# Designing a minibinder against a bacterial HypC/HybG/HupF family hydrogenase formation chaperone

Target sequence: MCLAIPGKLIAISQEHGLKMGSVDISGSVTRACLEYVPDIQVGQYTIVHAGFALKIIDEAEAAESMRVWNELLRAEAEERSARERR

Starting binder: SEELERPMIRSFDDTVRRFRRALRIARRLRSPRALRRVKKQVRIYADVMRIVMERELKRLERSGGDPEEIEYVRRKMRDREEFLREVERLR

Predicted starting complex, target first:
């Protein structure tokens, strides 16, 4: 479920006229367009969806979002496994 | 720029479908915390999409764009508002 996932911005670059960033999501680095969060700085957290950073968030908010997403992902996996055993 | 907005709008329906799934799971878990968190994420996404859709609509109107494309964007703008109302009613 790749939906509004929190991560930490670790690098900024300009690519083809767009402000792009490298975002660390639980140890995996992904690229995101920063054009909708122009004031973001390296070291800040953001919400990433479909290759775009959507909002600057603080560390506590990022941690809580990640905990909730992990809970939902586990619940979805458990439902899938239960369905397949039937 | 149009390179950003058009793809974001074209992915709107899929994103809404994914949010609806997350909301259903949060409710089945009976987790008010998870439900509130997913609702907050919907609001963040919807706020960005409002800006995206408004920019694309202005671009199309200024350029004399295809009436069919203009109507598509206007429909997505209405869909966004309806989705927000749907989400805010969930308990």
């Amino acid at each position: 479920m790749c939906l509004a996932i929190p991560g930490k911005l670790i690098a900024i670059s300009q690519e083809h006229g767009l402000k792009m960033g490298s975002v660390d999501i639980s140890g995996s680095v992904t690229r995101a367009c920063l054009e909708y969060v122009p004031d973001i700085q390296v070291g800040q957290y953001t919400i990433v969806h479909a290759g775009f950073a959507l909002k600057i968030i603080d560390e506590a908010e990022a941690a809580e979002s990640m905990r909730v997403w992990n809970e939902l992902l586990r619940a979805e996996a458990e439902e899938r496994s239960a369905r397949e055993r039937r | 720029s149009e390179e950003l907005e058009r793809p974001m709008i074209r992915s709107f329906d899929d994103t809404v479908r994914r949010f609806r799934r997350a909301l259903r799971i949060a409710r089945r878990l009976r987790s008010p915390r998870a439900l509130r968190r997913v609702k907050k994420q919907v609001r963040i996404y919807a706020d960005v999409m409002r800006i995206v859709m408004e920019r694309e609509l202005k671009r199309l109107e200024r350029s004399g764009g295809d009436p069919e494309e203009i109507e598509y964007v206007r429909r997505k703008m209405r869909d966004r508002e309806e989705f927000l109302r749907e989400v805010e009613r969930l308990r």

Every structure and outcome here is a computed prediction, with no binding measured.

## Contacts along both binder helices

Would R to M at position 18, I to L at 44 and R to D at 55 tighten or loosen the binder's grip? R18 rests on target L3, I44 on target L54 and K55, and R55 grazes target Y36. Loosen it greatly, the prediction says. No reliable bound arrangement emerges, so contacts cannot explain why.

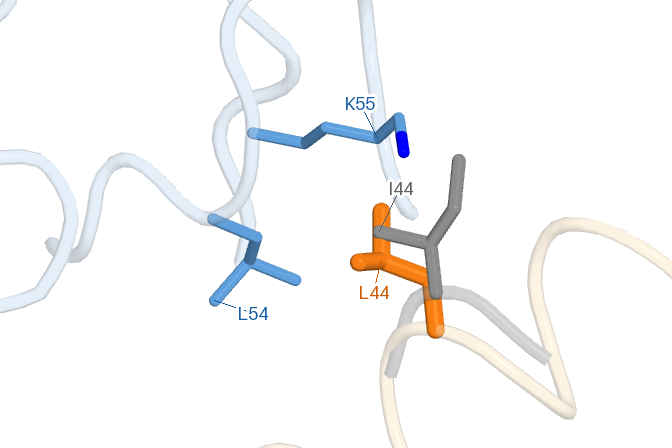
I to L at position 44, with the old side chain gray, the new one orange, and target L54 and K55 blue. Throughout, dashed lines are the polar contacts of just the one model drawn; the discussion ignores those that don't recur across predictions.

Binder L4 touches target L18, C33, E35 and F52, L29 meets target E71 and A75, and I44 meets target L54 and K55. Is the effect of L to R at position 4, L to V at 29 and I to V at 44 positive, negative or null? Negative for predicted affinity. V44 keeps its partners, but R4 loses target E35 and V29 only brushes target A75, suggesting poorer packing.

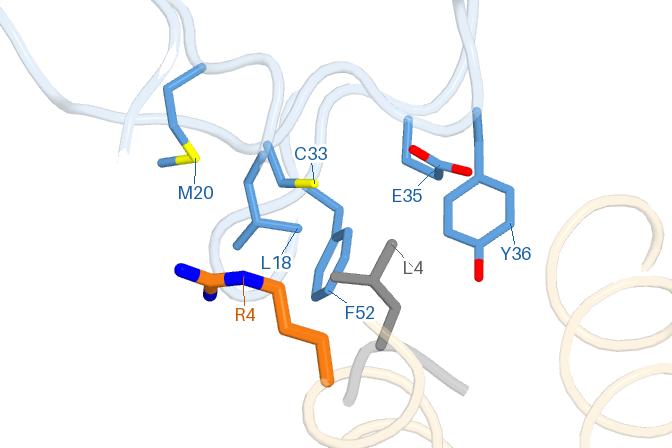
L to R at position 4, near target L18, C33, E35 and F52.

Binder T15 touches and hydrogen-bonds to target H49. Might T to L at position 15 weaken binding? Yes, poorer binding is expected. Leucine keeps the contact but has no hydroxyl to make the bond, which probably accounts for the loss.

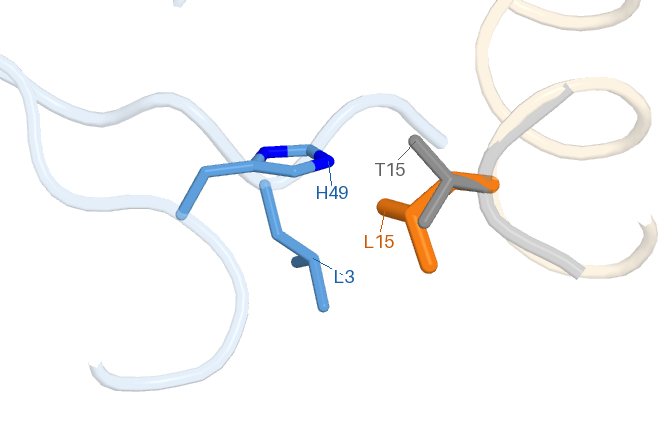
T to L at position 15, beside target L3 and H49.

Binder I25 lies against target L72 and E76. What does I to D at position 25 do? It severely impairs predicted binding. Aspartate gives up that packing and sits near target E76, whose salt bridge to binder R21 disappears. Charge repulsion and lost nonpolar contact likely both contribute.

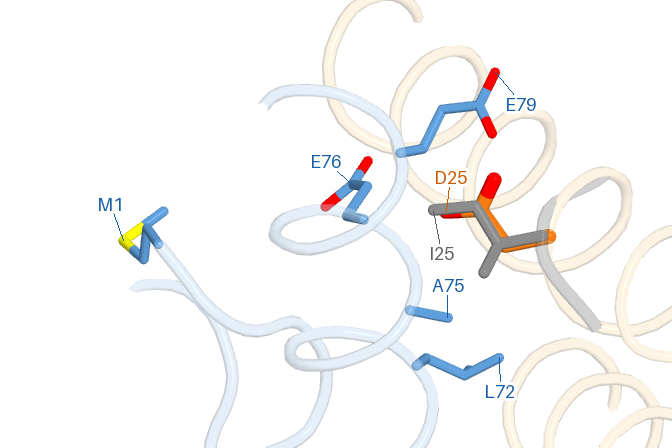
I to D at position 25, with target L72, E76 and E79.

## Around the second helix

Binder I44 contacts target L54 and K55, while I51 leans on target Y36 and R55 skims it. Would I to E at position 44, I to V at 51 and R to V at 55 tighten or loosen the grip? Loosen it sharply, as modelled. E44 forms a salt bridge with target K55, but leaves target L54 and approaches the like-charged target E61. V51 hardly reaches target Y36, and V55 has no lasting contact. The bridge apparently cannot repay these costs.

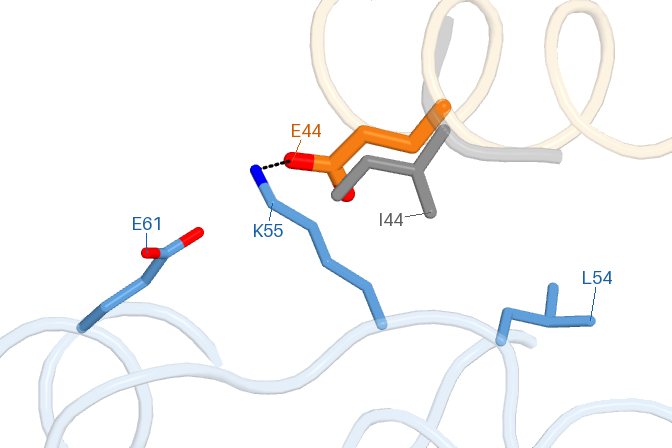
I to E at position 44, among target L54, K55 and E61.

Binder Q41 touches target A4 and hydrogen-bonds to target S65. Is the effect of Q to L at position 41 positive, negative or null? Positive for predicted affinity, and this candidate becomes the running best. Leucine nestles against target A4, I47 and W69. That nonpolar patch seems to reward hydrophobic packing more than the lost hydrogen bond.

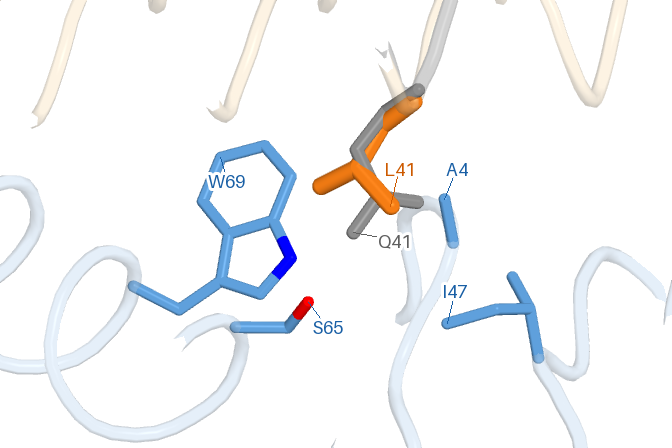
Q to L at position 41, with target A4, I47, S65 and W69.

Binder R28 and R33 form salt bridges with target E79 and E64, and L41 meets target A4, I47 and W69. Might R to E at positions 28 and 33, with L to Q at 41, weaken binding? Yes, much poorer binding is expected. Both glutamates face like charges, although E33 pairs with target R67, and Q41 trades the packing for a hydrogen bond to the backbone of target A4. Any of these substitutions could contribute.

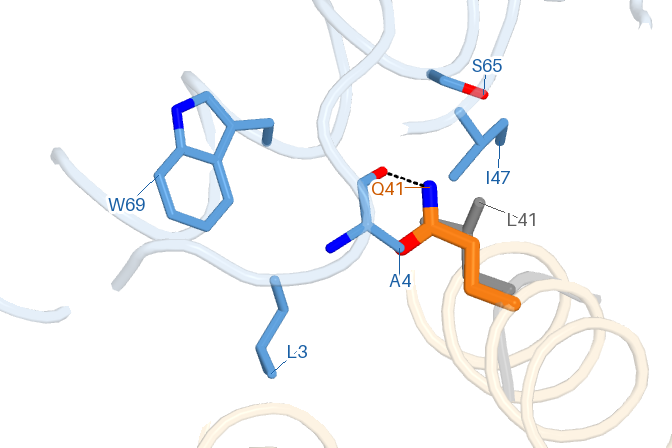
L to Q at position 41, near target A4, I47 and W69.

## Around target Y36 and F52

Binder M8 touches target Y36 and F52, V52 touches target Y36, and M53 has no steady partner. What do M to F at position 8, V to I at 52 and M to L at 53 do? They enhance predicted binding, and all three join L41 in the running best. F8 spreads across target H49, A50, F52 and L54, I52 stays on target Y36, and L53 remains unengaged. The ring's broad contact is a plausible cause, though this candidate does not isolate it.

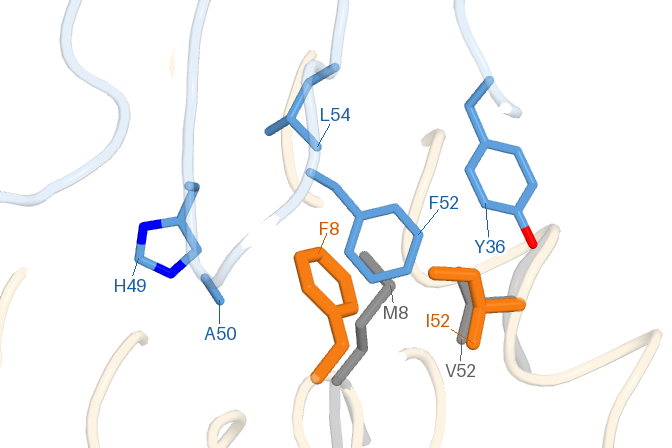
M to F at position 8 and V to I at 52, with target Y36, H49, A50, F52 and L54.

Binder S1 contacts target L18 and E35, R33 meets target E64 and R67, and V48 meets target Y36 and L54. Would S to Y at position 1, R to N at 33 and V to L at 48 tighten or loosen the grip? Loosen it, by prediction. Y1 keeps both partners and L48 adds target F52, but N33 offers target E64 only a hydrogen bond, and binder R55 loses its bridge to target E35. Lost charge pairing may outweigh the added packing.

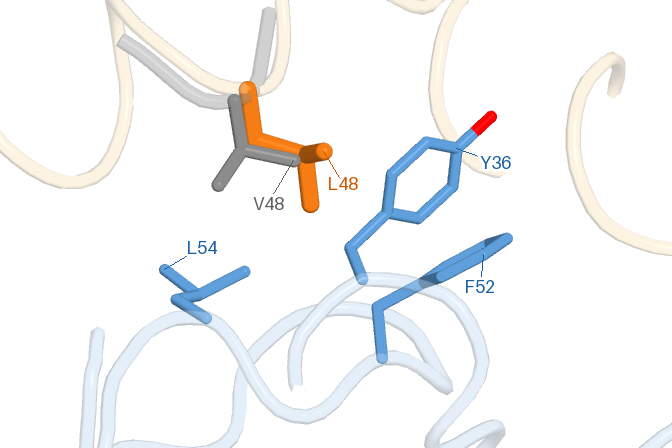
V to L at position 48, beside target Y36, F52 and L54.

Binder F8 covers target H49, A50, F52 and L54. Is F to G at position 8 positive, negative or neutral for affinity? Negative, as computed. Glycine has no side chain and scarcely reaches target F52, supporting the idea that the ring supplies useful packing.

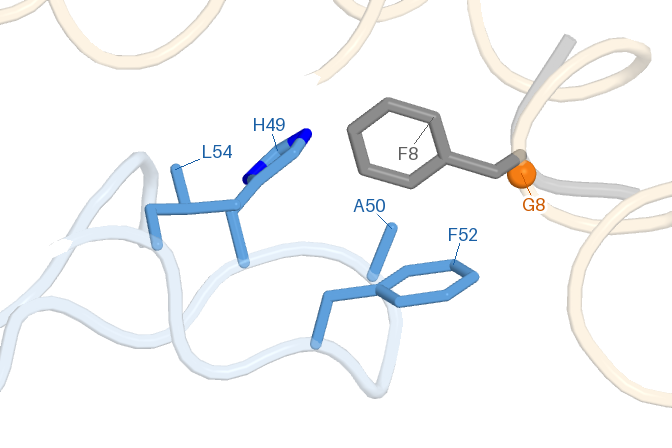
F to G at position 8, with target H49, A50, F52 and L54.

Binder E5 contacts target Y36 and F52 near target E35, R21 pairs with target E76, and R37 lies along target E64, S65 and V68. Might E to V at position 5, R to N at 21 and R to Q at 37 weaken binding? No, similar binding is expected, and the running best stays. V5 grazes target F52, N21 hydrogen-bonds to target E76, and Q37 retains target S65 and V68. These charges seem dispensable, at least together.

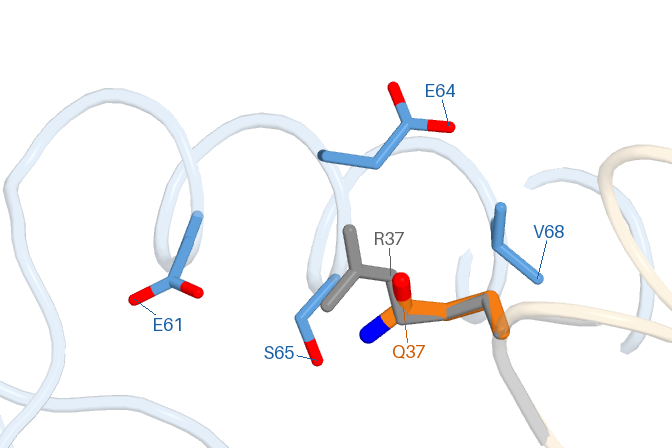
R to Q at position 37, near target E64, S65 and V68.

What do F to D at position 8, R to K at 37 and R to A at 55 do? Binder F8 covers the patch around target F52, R37 meets target E64, S65 and V68, and R55 bonds to target E35 and Y36. The substitutions greatly impair predicted binding. K37 keeps its contacts and adds a bridge to target E61, but A55 loses both bonds. D8 hydrogen-bonds to target Y36 yet covers only target F52, and a charge probably suits this largely nonpolar patch poorly.

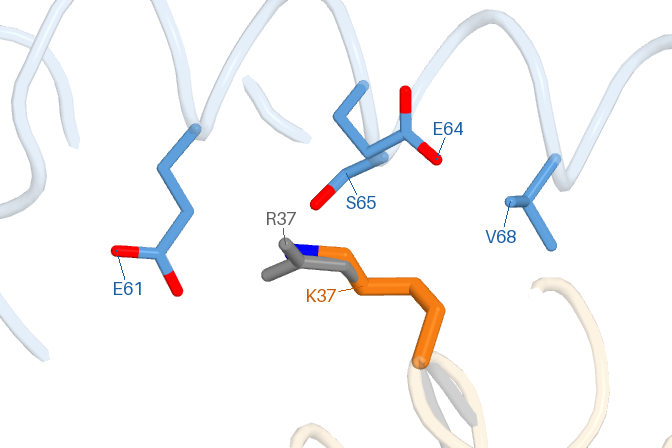
R to K at position 37, with target E61, E64, S65 and V68.

Binder E5 contacts target Y36 and F52, F19 rests on target L3, and Y45 on target H49. Would E to W at position 5, F to V at 19 and Y to L at 45 tighten or loosen the grip? Loosen it considerably, as modelled. W5 merely skims target F52, while V19 keeps its partner and L45 adds target L54. Binder A22 and L41 lose target W69 and I47 respectively, suggesting disturbed packing nearby.

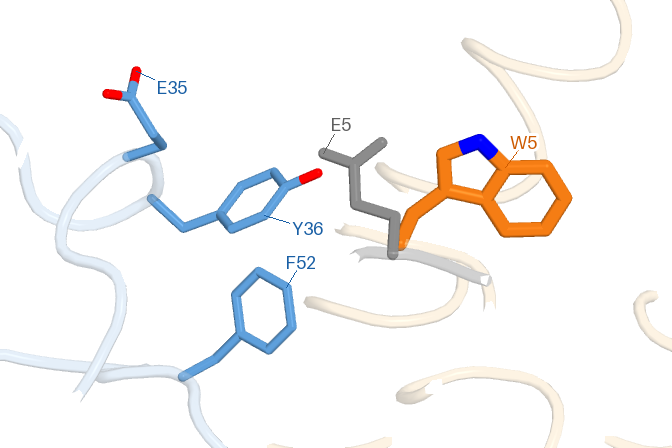
E to W at position 5, beside target E35, Y36 and F52.

Binder L4 touches target L18, C33 and F52, R55 bonds to target E35 and Y36, and K58 has no steady partner. Is the effect of L to M at position 4, R to E at 55 and K to R at 58 positive, negative or null? About null for predicted affinity, so none is kept. M4 adds target M20, E55 still bonds to target Y36 but faces the like charge of target E35, and R58 stays unengaged. Gains and losses may cancel.

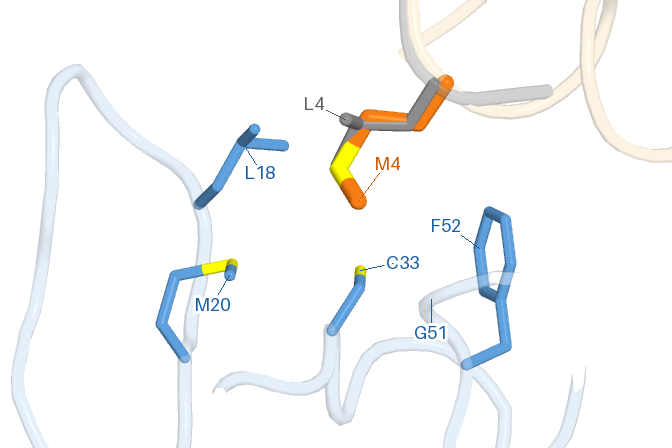
L to M at position 4, among target L18, M20, C33 and F52.

## Target L3, H49 and the helical region

Binder T15 hydrogen-bonds to target H49, F19 touches target L3, and L41 meets target A4, I47 and W69. Might T to K at position 15, F to H at 19 and L to I at 41 weaken binding? Yes, far poorer binding is expected. K15 and H19 keep their neighbors, but the hydrogen bond goes, and I41 only brushes target A4 and I47. Side-chain shape may matter at 41, though it is not tested alone.

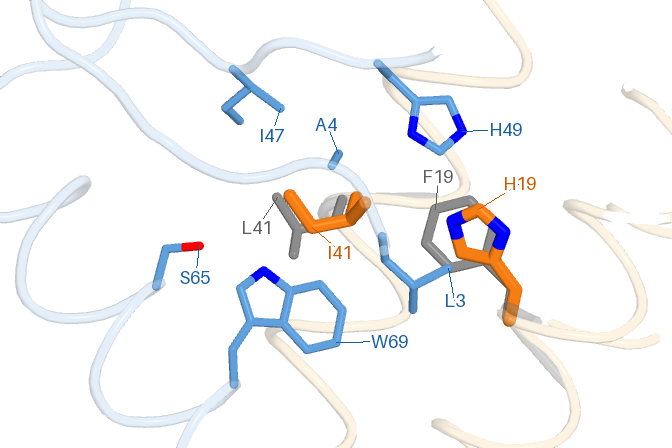
L to I at position 41 and F to H at 19, with target L3, A4, I47 and W69.

What does F to D at position 19 do, given that the ring rests on target L3? It strongly impairs predicted binding. Aspartate hardly reaches that leucine, and binder A22 and L41 both lose target W69. The ring probably helps seat a wider hydrophobic cluster.

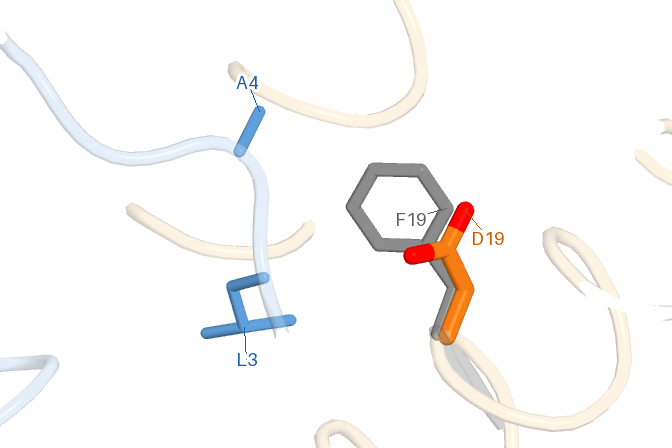
F to D at position 19, beside target L3 and A4.

Binder S31, in a loop, grazes target E71. Would S to H at position 31 tighten or loosen the grip? Neither, the prediction suggests, so serine stays. Histidine finds no lasting partner, consistent with a peripheral position.

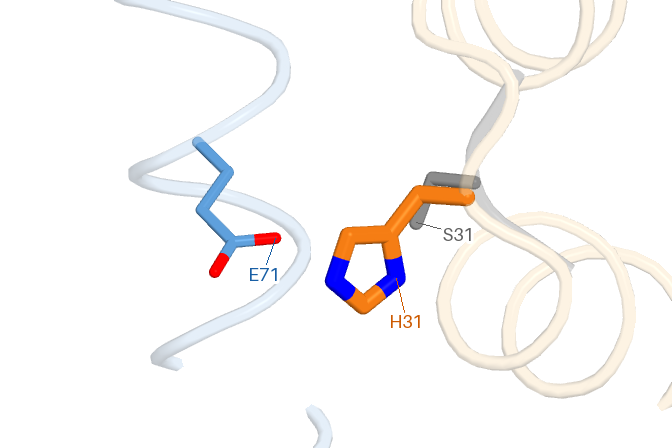
S to H at position 31, with target E71.

Binder S1 contacts target L18 and E35, T15 bonds to target H49, and L41 meets target A4, I47 and W69. Is the effect of S to R at position 1, T to Y at 15 and L to M at 41 positive, negative or null? Strongly negative for predicted affinity. R1 bridges to target E35 as binder R55 lets go. Y15 touches target L3, H49 and A50 without the hydrogen bond, and M41 misses target W69. The new contacts apparently cannot replace those lost.

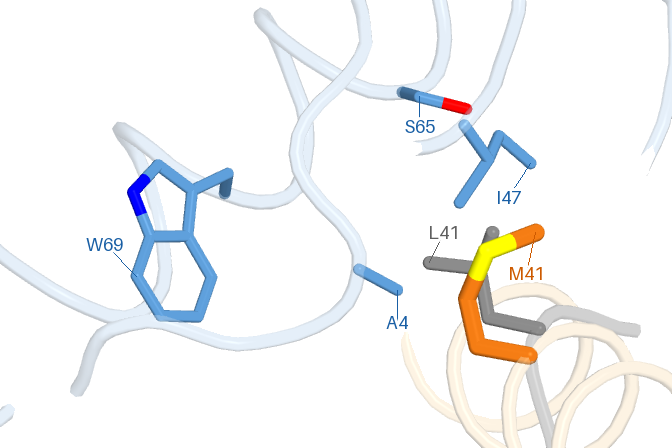
L to M at position 41, near target A4, I47 and W69.

Binder E5 contacts target Y36 and F52, T15 bonds to target H49, and R18 rests on target L3. Might E to W at position 5, T to I at 15 and R to L at 18 weaken binding? Yes, much poorer binding is expected. The modelled complex is too uncertain for contacts to explain the result.

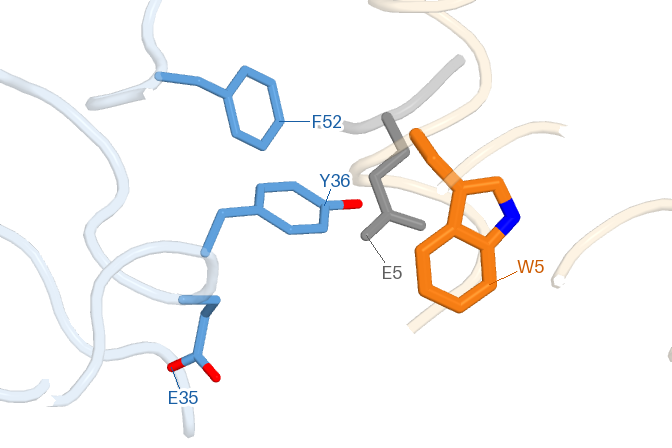
E to W at position 5, with target E35, Y36 and F52.

## The whole interface

The overall best carries Q to L at position 41, M to F at 8, V to I at 52 and M to L at 53. Its interface is confidently modelled, and it is predicted to bind far better than the start.

Its sequence: SEELERPFIRSFDDTVRRFRRALRIARRLRSPRALRRVKKLVRIYADVMRIILERELKRLERSGGDPEEIEYVRRKMRDREEFLREVERLR

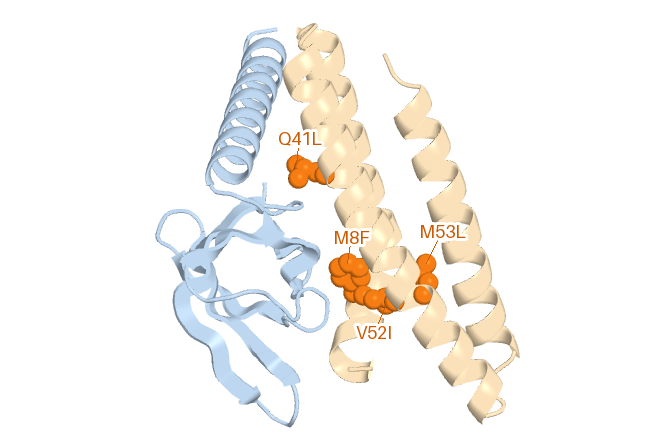
The final complex, with the target pale blue, the binder pale orange, and side chains that differ from the start as orange spheres.

The predictions favor well-fitted hydrophobic side chains on the binder: leucine at 41 against target A4, I47 and W69, phenylalanine at 8 around target F52, phenylalanine at 19 on target L3, and isoleucine at 25 on target L72. They also favor threonine at 15, whose hydrogen bond to target H49 appears with none of the replacements.

With less certainty, since these positions change only in groups, they favor keeping the aliphatic side chains at binder positions 44, 48, 51 and 52 along target Y36 and L54, and arginines at 28 and 33 opposite target E79 and E64. They argue against aspartate at binder positions 8, 19 and 25, against removing the ring at 8, and against trading the small polar residue at 15 for bulk.